User: The target is a Spo0E family sporulation regulatory protein-aspartic acid phosphatase from Eubacteriales.

Target sequence: MNNLDEKYRELKKLELSIEEIRNKLHHMLMNSIDPLDDDVLALSKTLDKMISRYTTLKMELKDH

Starting antibody Fv, with heavy (HC) and light (LC) chains each numbered sequentially: VH: EVQLVQSGAEVKKPGSSVKVSCKASGGTFNIPATSWVRQAPGQGLEWMGAIIDILDTANYAQKFQGRVTITADESTSTAYMELSSLRSEDTAVYYCARGDGLKPSLDYWGQGTLVTVSS VL: NFMLTQPHSVSESPGKTVTISCTRSSGSIGRYSIQWYQQRPGSAPTTVIYENNKRPSGVPDRFSGSIDSSSNSASLTISGLKTEDEADYYCQSGGLGFTLYVFGGGTKLTVL

Structure prediction before any mutation:
């Protein structure tokens, strides 16, 4: 198993996770959940970490 | 069907460390996050921390900060919890647990690992 | 940091209704969603309520959850009590984002 195959699999998992979290946040806010709610903030912080990891990994694959 | 299988019971002396494993099988996980929860005999549930495998990021309950290390090996679908400087009050059943997707609940639990700390 | 306080024990007769409370010590109960777990002796917990009032598949509709902001508490209500409902019940706050989980002290339900 080569390193590029593992990175592509990781990238796909991150992409799906990011989309799922974005959808969850959207539904929470559409249901009048306060945007400063602790649940919203916690999920937003996890989303930020996933986006950061995604961007880093995508840049690594682009340099090849 | 998701299953979590933990390593076997351990007897430890005060001052030592224990490392419990939790192997996941069956089903697929979009967000593989594993929590560790302990329960002392006759007592309630106590969350120790969690790890999100793909981020290699662990979060710990303040009570355990500095004594607990939670890690994951994505290639083997296994999470680990290591608790150091053991005391008799650390005698407990240690559970690994996972949610179902983004749910805030812990929906899949391992069978539990009894750790006994005695001299 | 905050604590969740539950009564140590509650009891009620078969066919009746019981409510188990879960009170948050500081900050609003509504800042995190509330989950409820059932634990029978010798077994791992199982989820009976998530996100305040939702039931997982297979959990009967006689289990319900609610939030009361005026008392700063969550409640698990079990109607039509059956002897099989005898167990320990835990509330849990947080869990979304996987960064913090807070458990209540647990309530022993006896069905007499």
């Amino acid at each position: 198993m080569n390193n590029l195959d593992e990175k592509y699999r990781e990238l796909k998992k991150l992409e799906l996770s990011i989309e799922e979290i974005r959808n969850k946040l959207h539904h929470m806010l559409m249901n009048s959940i306060d945007p400063l709610d602790d649940d919203v903030l916690a999920l937003s912080k996890t989303l930020d970490k996933m986006i950061s990891r995604y961007t880093t990994l995508k840049m690594e694959l682009k340099d090849h | 069907e998701v299953q979590l299988v933990q390593s076997g019971a351990e007897v430890k002396k005060p001052g030592s460390s224990v490392k419990v494993s939790c192997k996941a099988s069956g089903g697929t996980f979009n967000i593989p996050a594993t929590s560790w929860v302990r329960q002392a005999p006759g007592q309630g549930l106590e969350w120790m921390g969690a790890i999100i495998d793909i981020l290699d990021t662990a979060n710990y309950a303040q009570k355990f900060q500095g004594r607990v290390t939670i890690t994951a090996d994505e290639s083997t679908s296994t999470a680990y919890m290591e608790l150091s400087s053991l005391r008799s009050e650390d005698t407990a059943v240690y559970y690994c647990a996972r949610g179902d997707g983004l749910k805030p609940s812990l929906d899949y639990w391992g069978q539990g690992t009894l750790v006994t700390v005695s001299s | 940091n905050f604590m969740l306080t539950q009564p140590h024990s509650v009891s009620e007769s078969p066919g009746k209704t019981v409510t188990i409370s879960c009170t948050r010590s500081s900050g609003s109960i509504g800042r995190y969603s509330i989950q409820w777990y059932q634990q029978r002796p010798g077994s791992a917990p199982t989820t009976v309520i998530y996100e305040n009032n939702k039931r997982p598949s297979g959990v009967p509709d006689r289990f319900s959850g609610s939030i009361d902001s005026s008392s700063n508490s969550a409640s698990l209500t079990i109607s039509g009590l059956k002897t099989e409902d005898e167990a320990d019940y835990y509330c849990q706050s947080g869990g979304l984002g996987f960064t913090l989980y807070v458990f209540g002290g647990g309530t022993k339900l006896t069905v007499l």

Model: Every structure and binding outcome here is predicted rather than measured.

User: The first candidate changes I to N at HC position 31, where isoleucine rests against target S17 and I21. What does that do to the interaction?

Model: It is predicted to tighten it, and this candidate becomes the parent. HC N31 has no lasting contact, and HC N30 loses its backbone hydrogen bond to target S17, but HC P32 now meets target M50. The loop may settle better without the branched side chain.

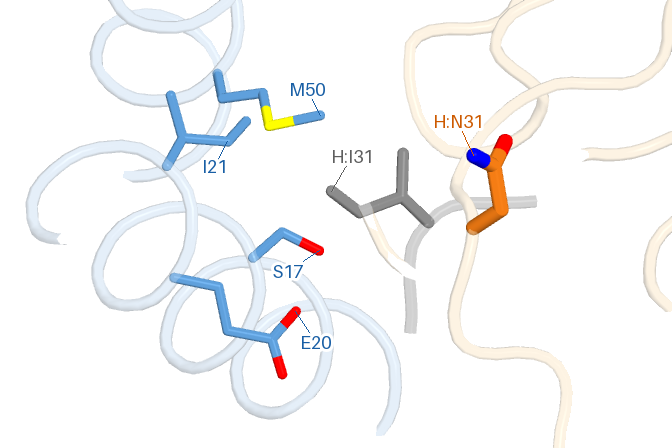
I to N at HC position 31 beside target S17, E20, I21 and M50, with the old side chain gray, the new one orange and target residues blue. Throughout, dashed lines are the polar contacts of just the one model drawn; a bond that most other predictions lack is treated as absent in the text.

User: Take L to D at HC position 102 with Y to R at LC position 32. The leucine lies against target E20, I21 and K24, the tyrosine against target D38 and D39. What is the expected effect?

Model: Binding is expected to diminish sharply, with no reliable bound arrangement. Aspartate may suit target I21 and E20 poorly, though either mutation could be responsible.

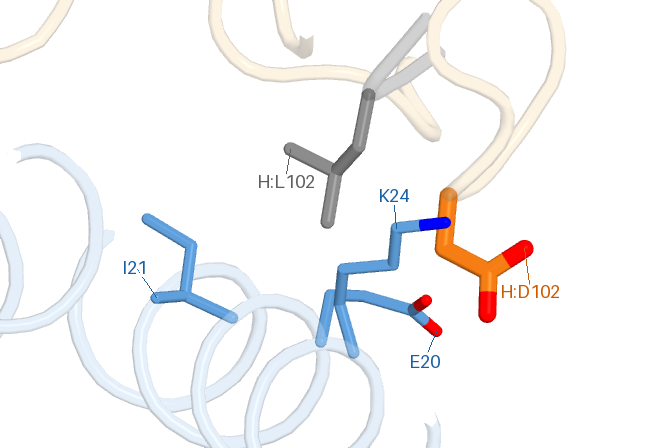
L to D at HC position 102, with target E20, I21 and K24.

User: How does Y to N at LC position 32, removing the ring beside target D38 and D39, affect the favourability of binding?

Model: It is essentially unaffected in the prediction, so the parent stays. The asparagine hydrogen-bonds to target D39, perhaps offsetting the lost ring packing. HC P32 also leaves target M50.

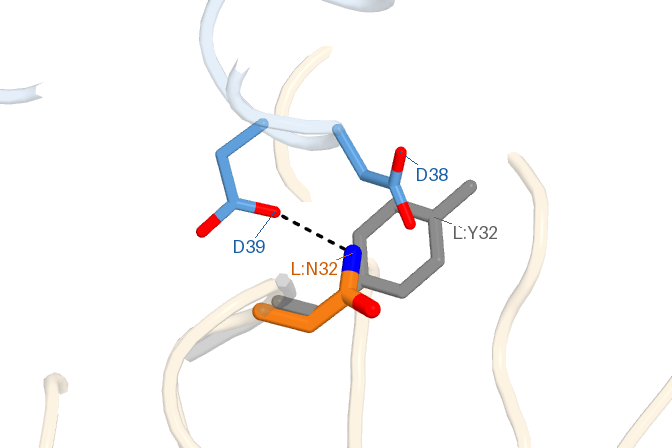
Y to N at LC position 32, with target D38 and D39.

User: Combine that mutation with G to I at LC position 95, which has no stable target contact. Which binds more strongly, candidate or parent?

Model: The parent is predicted to. LC I95 meets target D38 and LC L96 gains a backbone hydrogen bond to target D39, but LC N32 only grazes those aspartates. LC R31 loses its backbone bonds to both and its packing against target D38. Since the asparagine alone is tolerated, the isoleucine probably crowds the neighbouring loop.

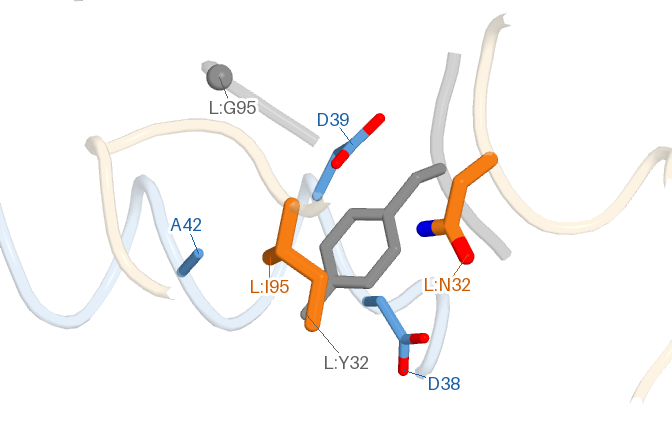
Y to N at LC position 32 and G to I at LC position 95, with target D38, D39 and A42.

User: Pair Y to N at LC position 32 instead with K to Y at HC position 103, where lysine has no lasting target contact. What happens to the interaction?

Model: It loosens greatly in the prediction, leaving no dependable complex. The LC mutation is neutral alone, which implicates HC position 103, although the contacts do not explain why.

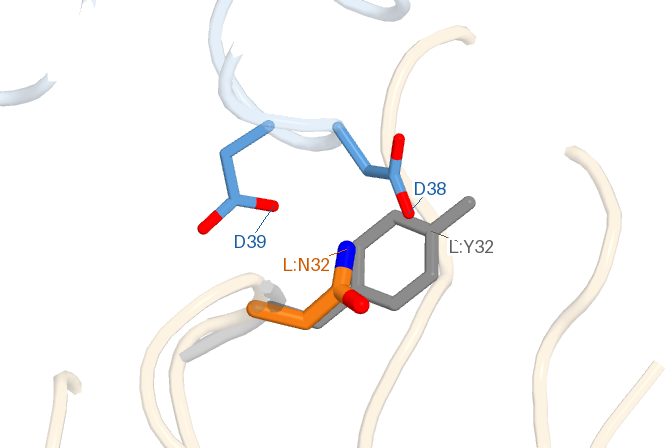
Y to N at LC position 32, overlaid on the parent's pose, with target D38 and D39.

User: What effect is expected from R to A at LC position 31 with S to R at LC position 33? The original arginine rests against target D38 and bonds backbone to backbone with target D38 and D39. The serine has a backbone hydrogen bond to the latter.

Model: They are expected to enhance binding greatly, and both carry forward into the parent. LC A31 keeps the packing and backbone bonds, which need no long side chain. LC R33 retains the backbone bond, packs against target D39 and forms salt bridges with target D37 and D39. Better placement of positive charge at this acidic patch is a plausible reason, but neither mutation is tested alone.

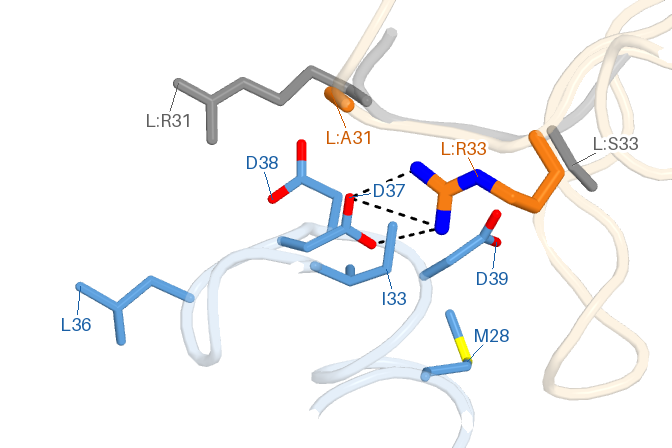
R to A at LC position 31 and S to R at LC position 33, with target M28, I33, L36, D37, D38 and D39.

User: HC L55 nestles against target K49, M50 and R53. How does L to Q at position 55 affect favourability?

Model: Computed favourability drops steeply. Glutamine keeps only target K49, and HC I54 loses target E10. Methionine and the hydrocarbon stems of lysine and arginine likely offer a greasy surface that suits leucine better than an amide.

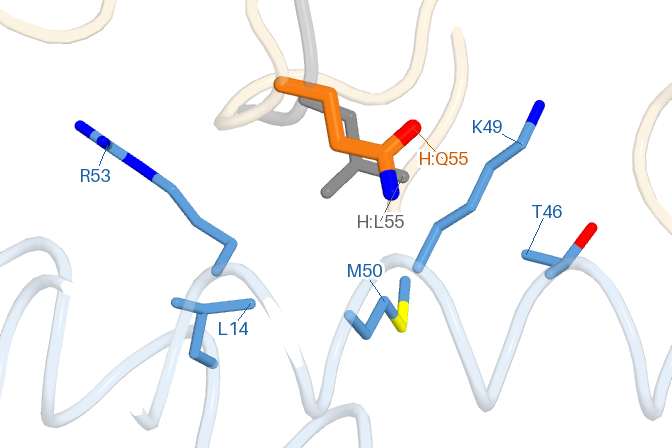
L to Q at HC position 55, with target L14, T46, K49, M50 and R53.

User: Rank L to S at HC position 55 plus G to R at LC position 94 against the parent. This replaces the same leucine and a glycine that just brushes target D39.

Model: The parent is predicted to bind far more strongly, and the candidate has no convincing placement. Serine probably sacrifices the leucine's packing, and arginine may also be too bulky.

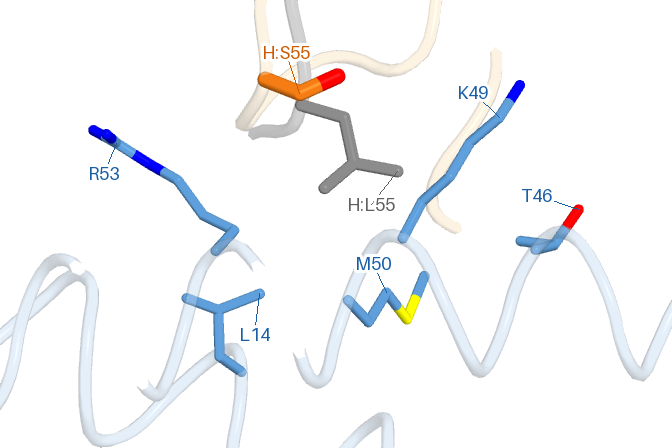
L to S at HC position 55, overlaid on the parent's pose, with target L14, T46, K49, M50 and R53.

User: What do Y to F at LC position 32 and G to E at LC position 97 do to the interaction? The tyrosine contacts target D38 and D39, and the glycine has a backbone hydrogen bond to target T46.

Model: The modelled interaction becomes much looser, with no trustworthy geometry. An earlier parent tolerates losing the tyrosine, so suspicion falls on fitting glutamate against the target helix, though that mutation is not isolated.

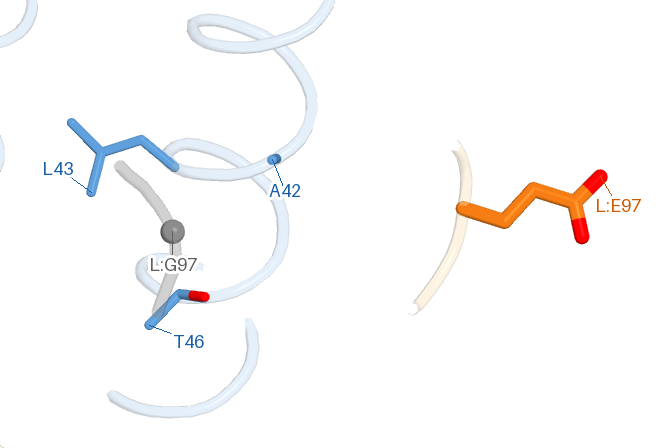
G to E at LC position 97, overlaid on the parent's pose, with target A42, L43 and T46.

User: Consider N to T at HC position 59, which lacks a stable contact, with R to I at LC position 33, which bridges to target D37 and D39. What is expected?

Model: Binding is expected to diminish severely, and no clear complex emerges. Isoleucine cannot form those salt bridges, a likely cause, though the HC mutation may contribute.

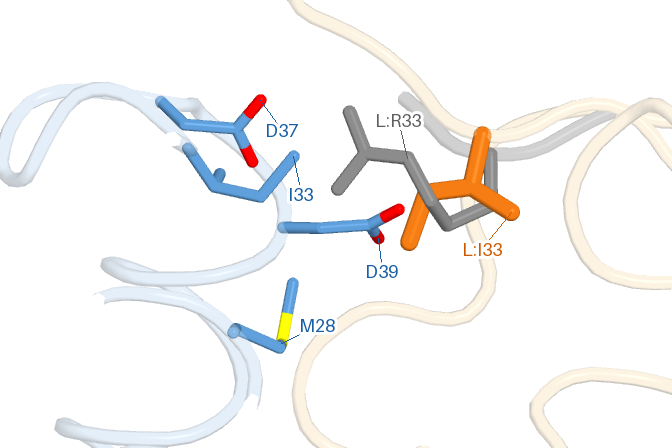
R to I at LC position 33, overlaid on the parent's pose, with target M28, I33, D37 and D39.

User: HC I54 sits against target E10, K13 and L14. How does favourability respond to I to K at position 54?

Model: It is predicted to fall a long way. The lysine finds no steady partner and the antibody shifts. HC E74 loses its salt bridge to target K13, and LC A31 its backbone bonds to target D38 and D39. Despite its charged residues, this patch seems to want nonpolar packing.

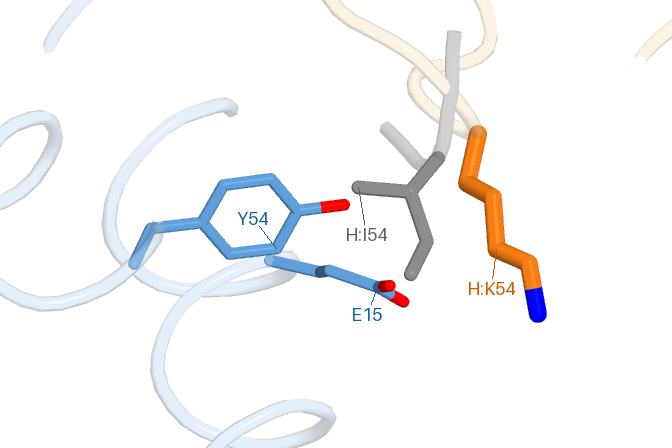
I to K at HC position 54, with the parent overlaid on the candidate's pose beside target E15 and Y54.

User: How does I to T at HC position 54 with L to R at HC position 102 rank? The isoleucine covers that same patch, and the leucine covers target E20, I21 and K24.

Model: The parent is computed to be far stronger, and the candidate cannot be placed reliably. Both mutations put polar groups at packing positions, so either could be costly.

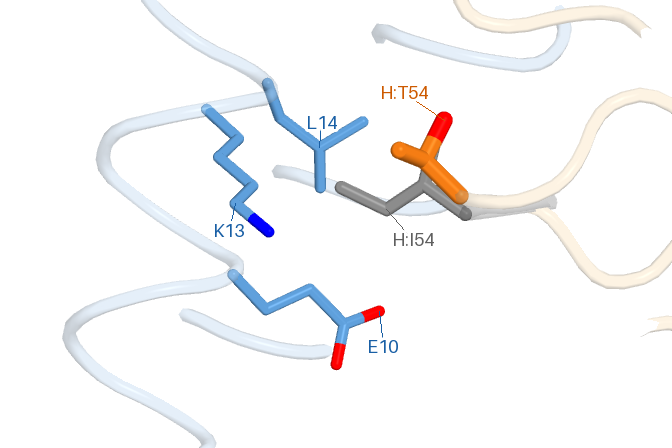
I to T at HC position 54, overlaid on the parent's pose, with target E10, K13 and L14.

User: What does changing only that leucine, L to N at HC position 102, do to the interaction?

Model: It is predicted to loosen it drastically, leaving no well-defined complex. Asparagine is near leucine in size, which suggests that hydrophobic character matters beside target I21.

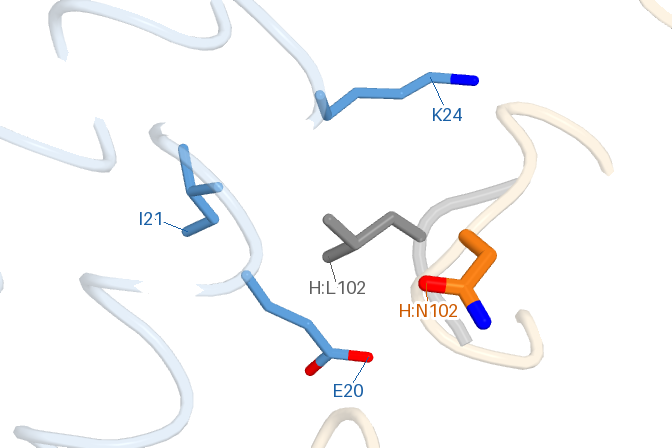
L to N at HC position 102, overlaid on the parent's pose, with target E20, I21 and K24.

User: What is expected from L to Y at that same HC position 102, plus N to R at HC position 30, which has no steady contact in the parent?

Model: Much weaker binding is expected. HC R30 forms a salt bridge with target E20, while HC Y102 hydrogen-bonds to target S17 and lies against target S17, E20 and I21. The ring lacks leucine's contact with target K24 and may fit less well, but the contacts do not clearly explain so large a loss.

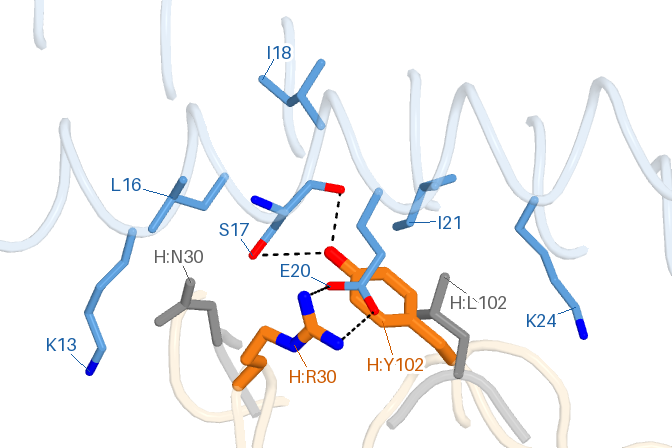
L to Y at HC position 102 and N to R at HC position 30, with target residues including S17, E20, I21 and K24.

User: How is favourability affected by reverting N to I at HC position 31 and R to S at LC position 33? The asparagine has no lasting contact, while the arginine pairs with target D37 and D39.

Model: It goes down sharply in the prediction. HC I31 regains target S17 and I21, but LC S33 hardly reaches target D39. LC A31 loses its backbone bonds, and LC E51 its salt bridge to target K24. The alanine alone thus cannot sustain the gains. The arginine may anchor its loop, though the reversions are not separated.

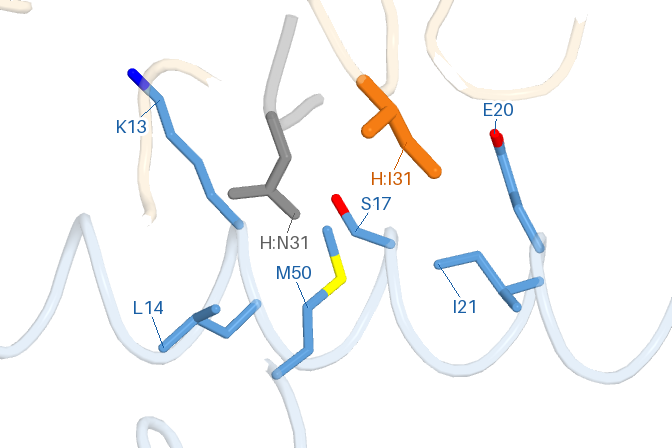
N to I at HC position 31, with target K13, L14, S17, E20, I21 and M50.

User: Rank N to W at HC position 30 with G to K at LC position 95. The asparagine has no stable target partner, and the glycine only skims target D39.

Model: The parent is predicted to bind much more strongly, with no credible docking for the candidate. Added bulk may disturb either loop, consistent with the earlier isoleucine at LC position 95.

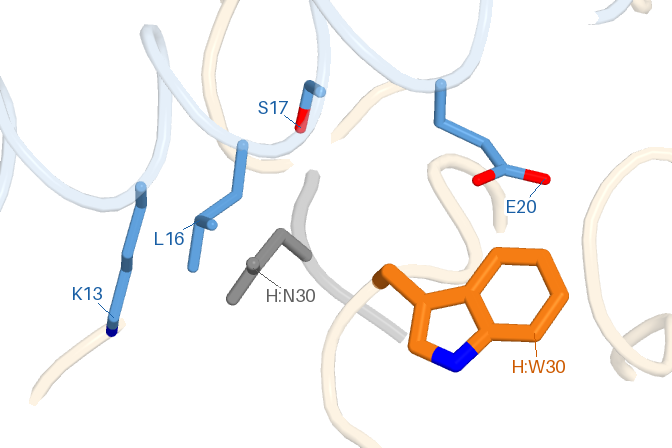
N to W at HC position 30, with target K13, L16, S17 and E20.

User: Which design comes out best overall?

Model: It carries I to N at HC position 31, R to A at LC position 31 and S to R at LC position 33. It is predicted to bind far better than the start, with moderate confidence in its interface.

Its sequence: VH: EVQLVQSGAEVKKPGSSVKVSCKASGGTFNNPATSWVRQAPGQGLEWMGAIIDILDTANYAQKFQGRVTITADESTSTAYMELSSLRSEDTAVYYCARGDGLKPSLDYWGQGTLVTVSS VL: NFMLTQPHSVSESPGKTVTISCTRSSGSIGAYRIQWYQQRPGSAPTTVIYENNKRPSGVPDRFSGSIDSSSNSASLTISGLKTEDEADYYCQSGGLGFTLYVFGGGTKLTVL

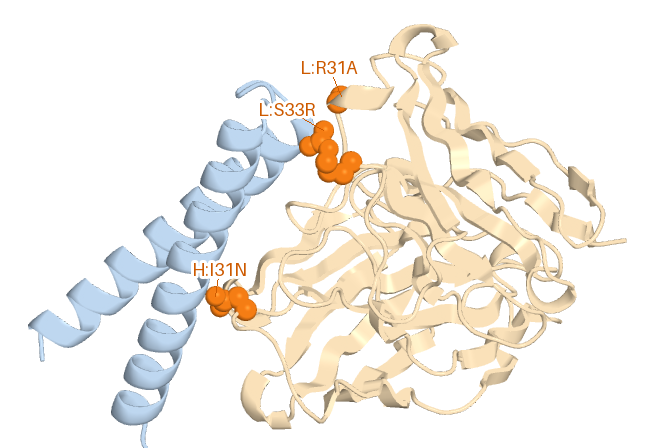
The whole final complex, with the target pale blue, the binder pale orange and side chains that differ from the start as orange spheres.

User: What does this target want from a binder?

Model: Along the target's helices, the predictions favour aliphatic side chains: HC I54 against target E10, K13 and L14, HC L55 against target K49, M50 and R53, and HC L102 against target E20, I21 and K24. At the acidic stretch of target D37 to D39, they favour LC R33's positive charge together with LC A31's backbone bonds. LC Y32 packs there too but appears replaceable by asparagine, and HC position 31 does better with asparagine than isoleucine.

LC L96 adds packing against target M28, D39 and L43, while HC E74 and LC E51 pair with target K13 and K24 respectively, though none is tested by mutation.

The predictions argue against polar or charged replacements at HC positions 54, 55 and 102, even with opposite charges nearby. Paired mutations also suggest keeping HC K103 and avoiding bulk at LC G94, G95 and G97, the last of which makes a backbone hydrogen bond to target T46.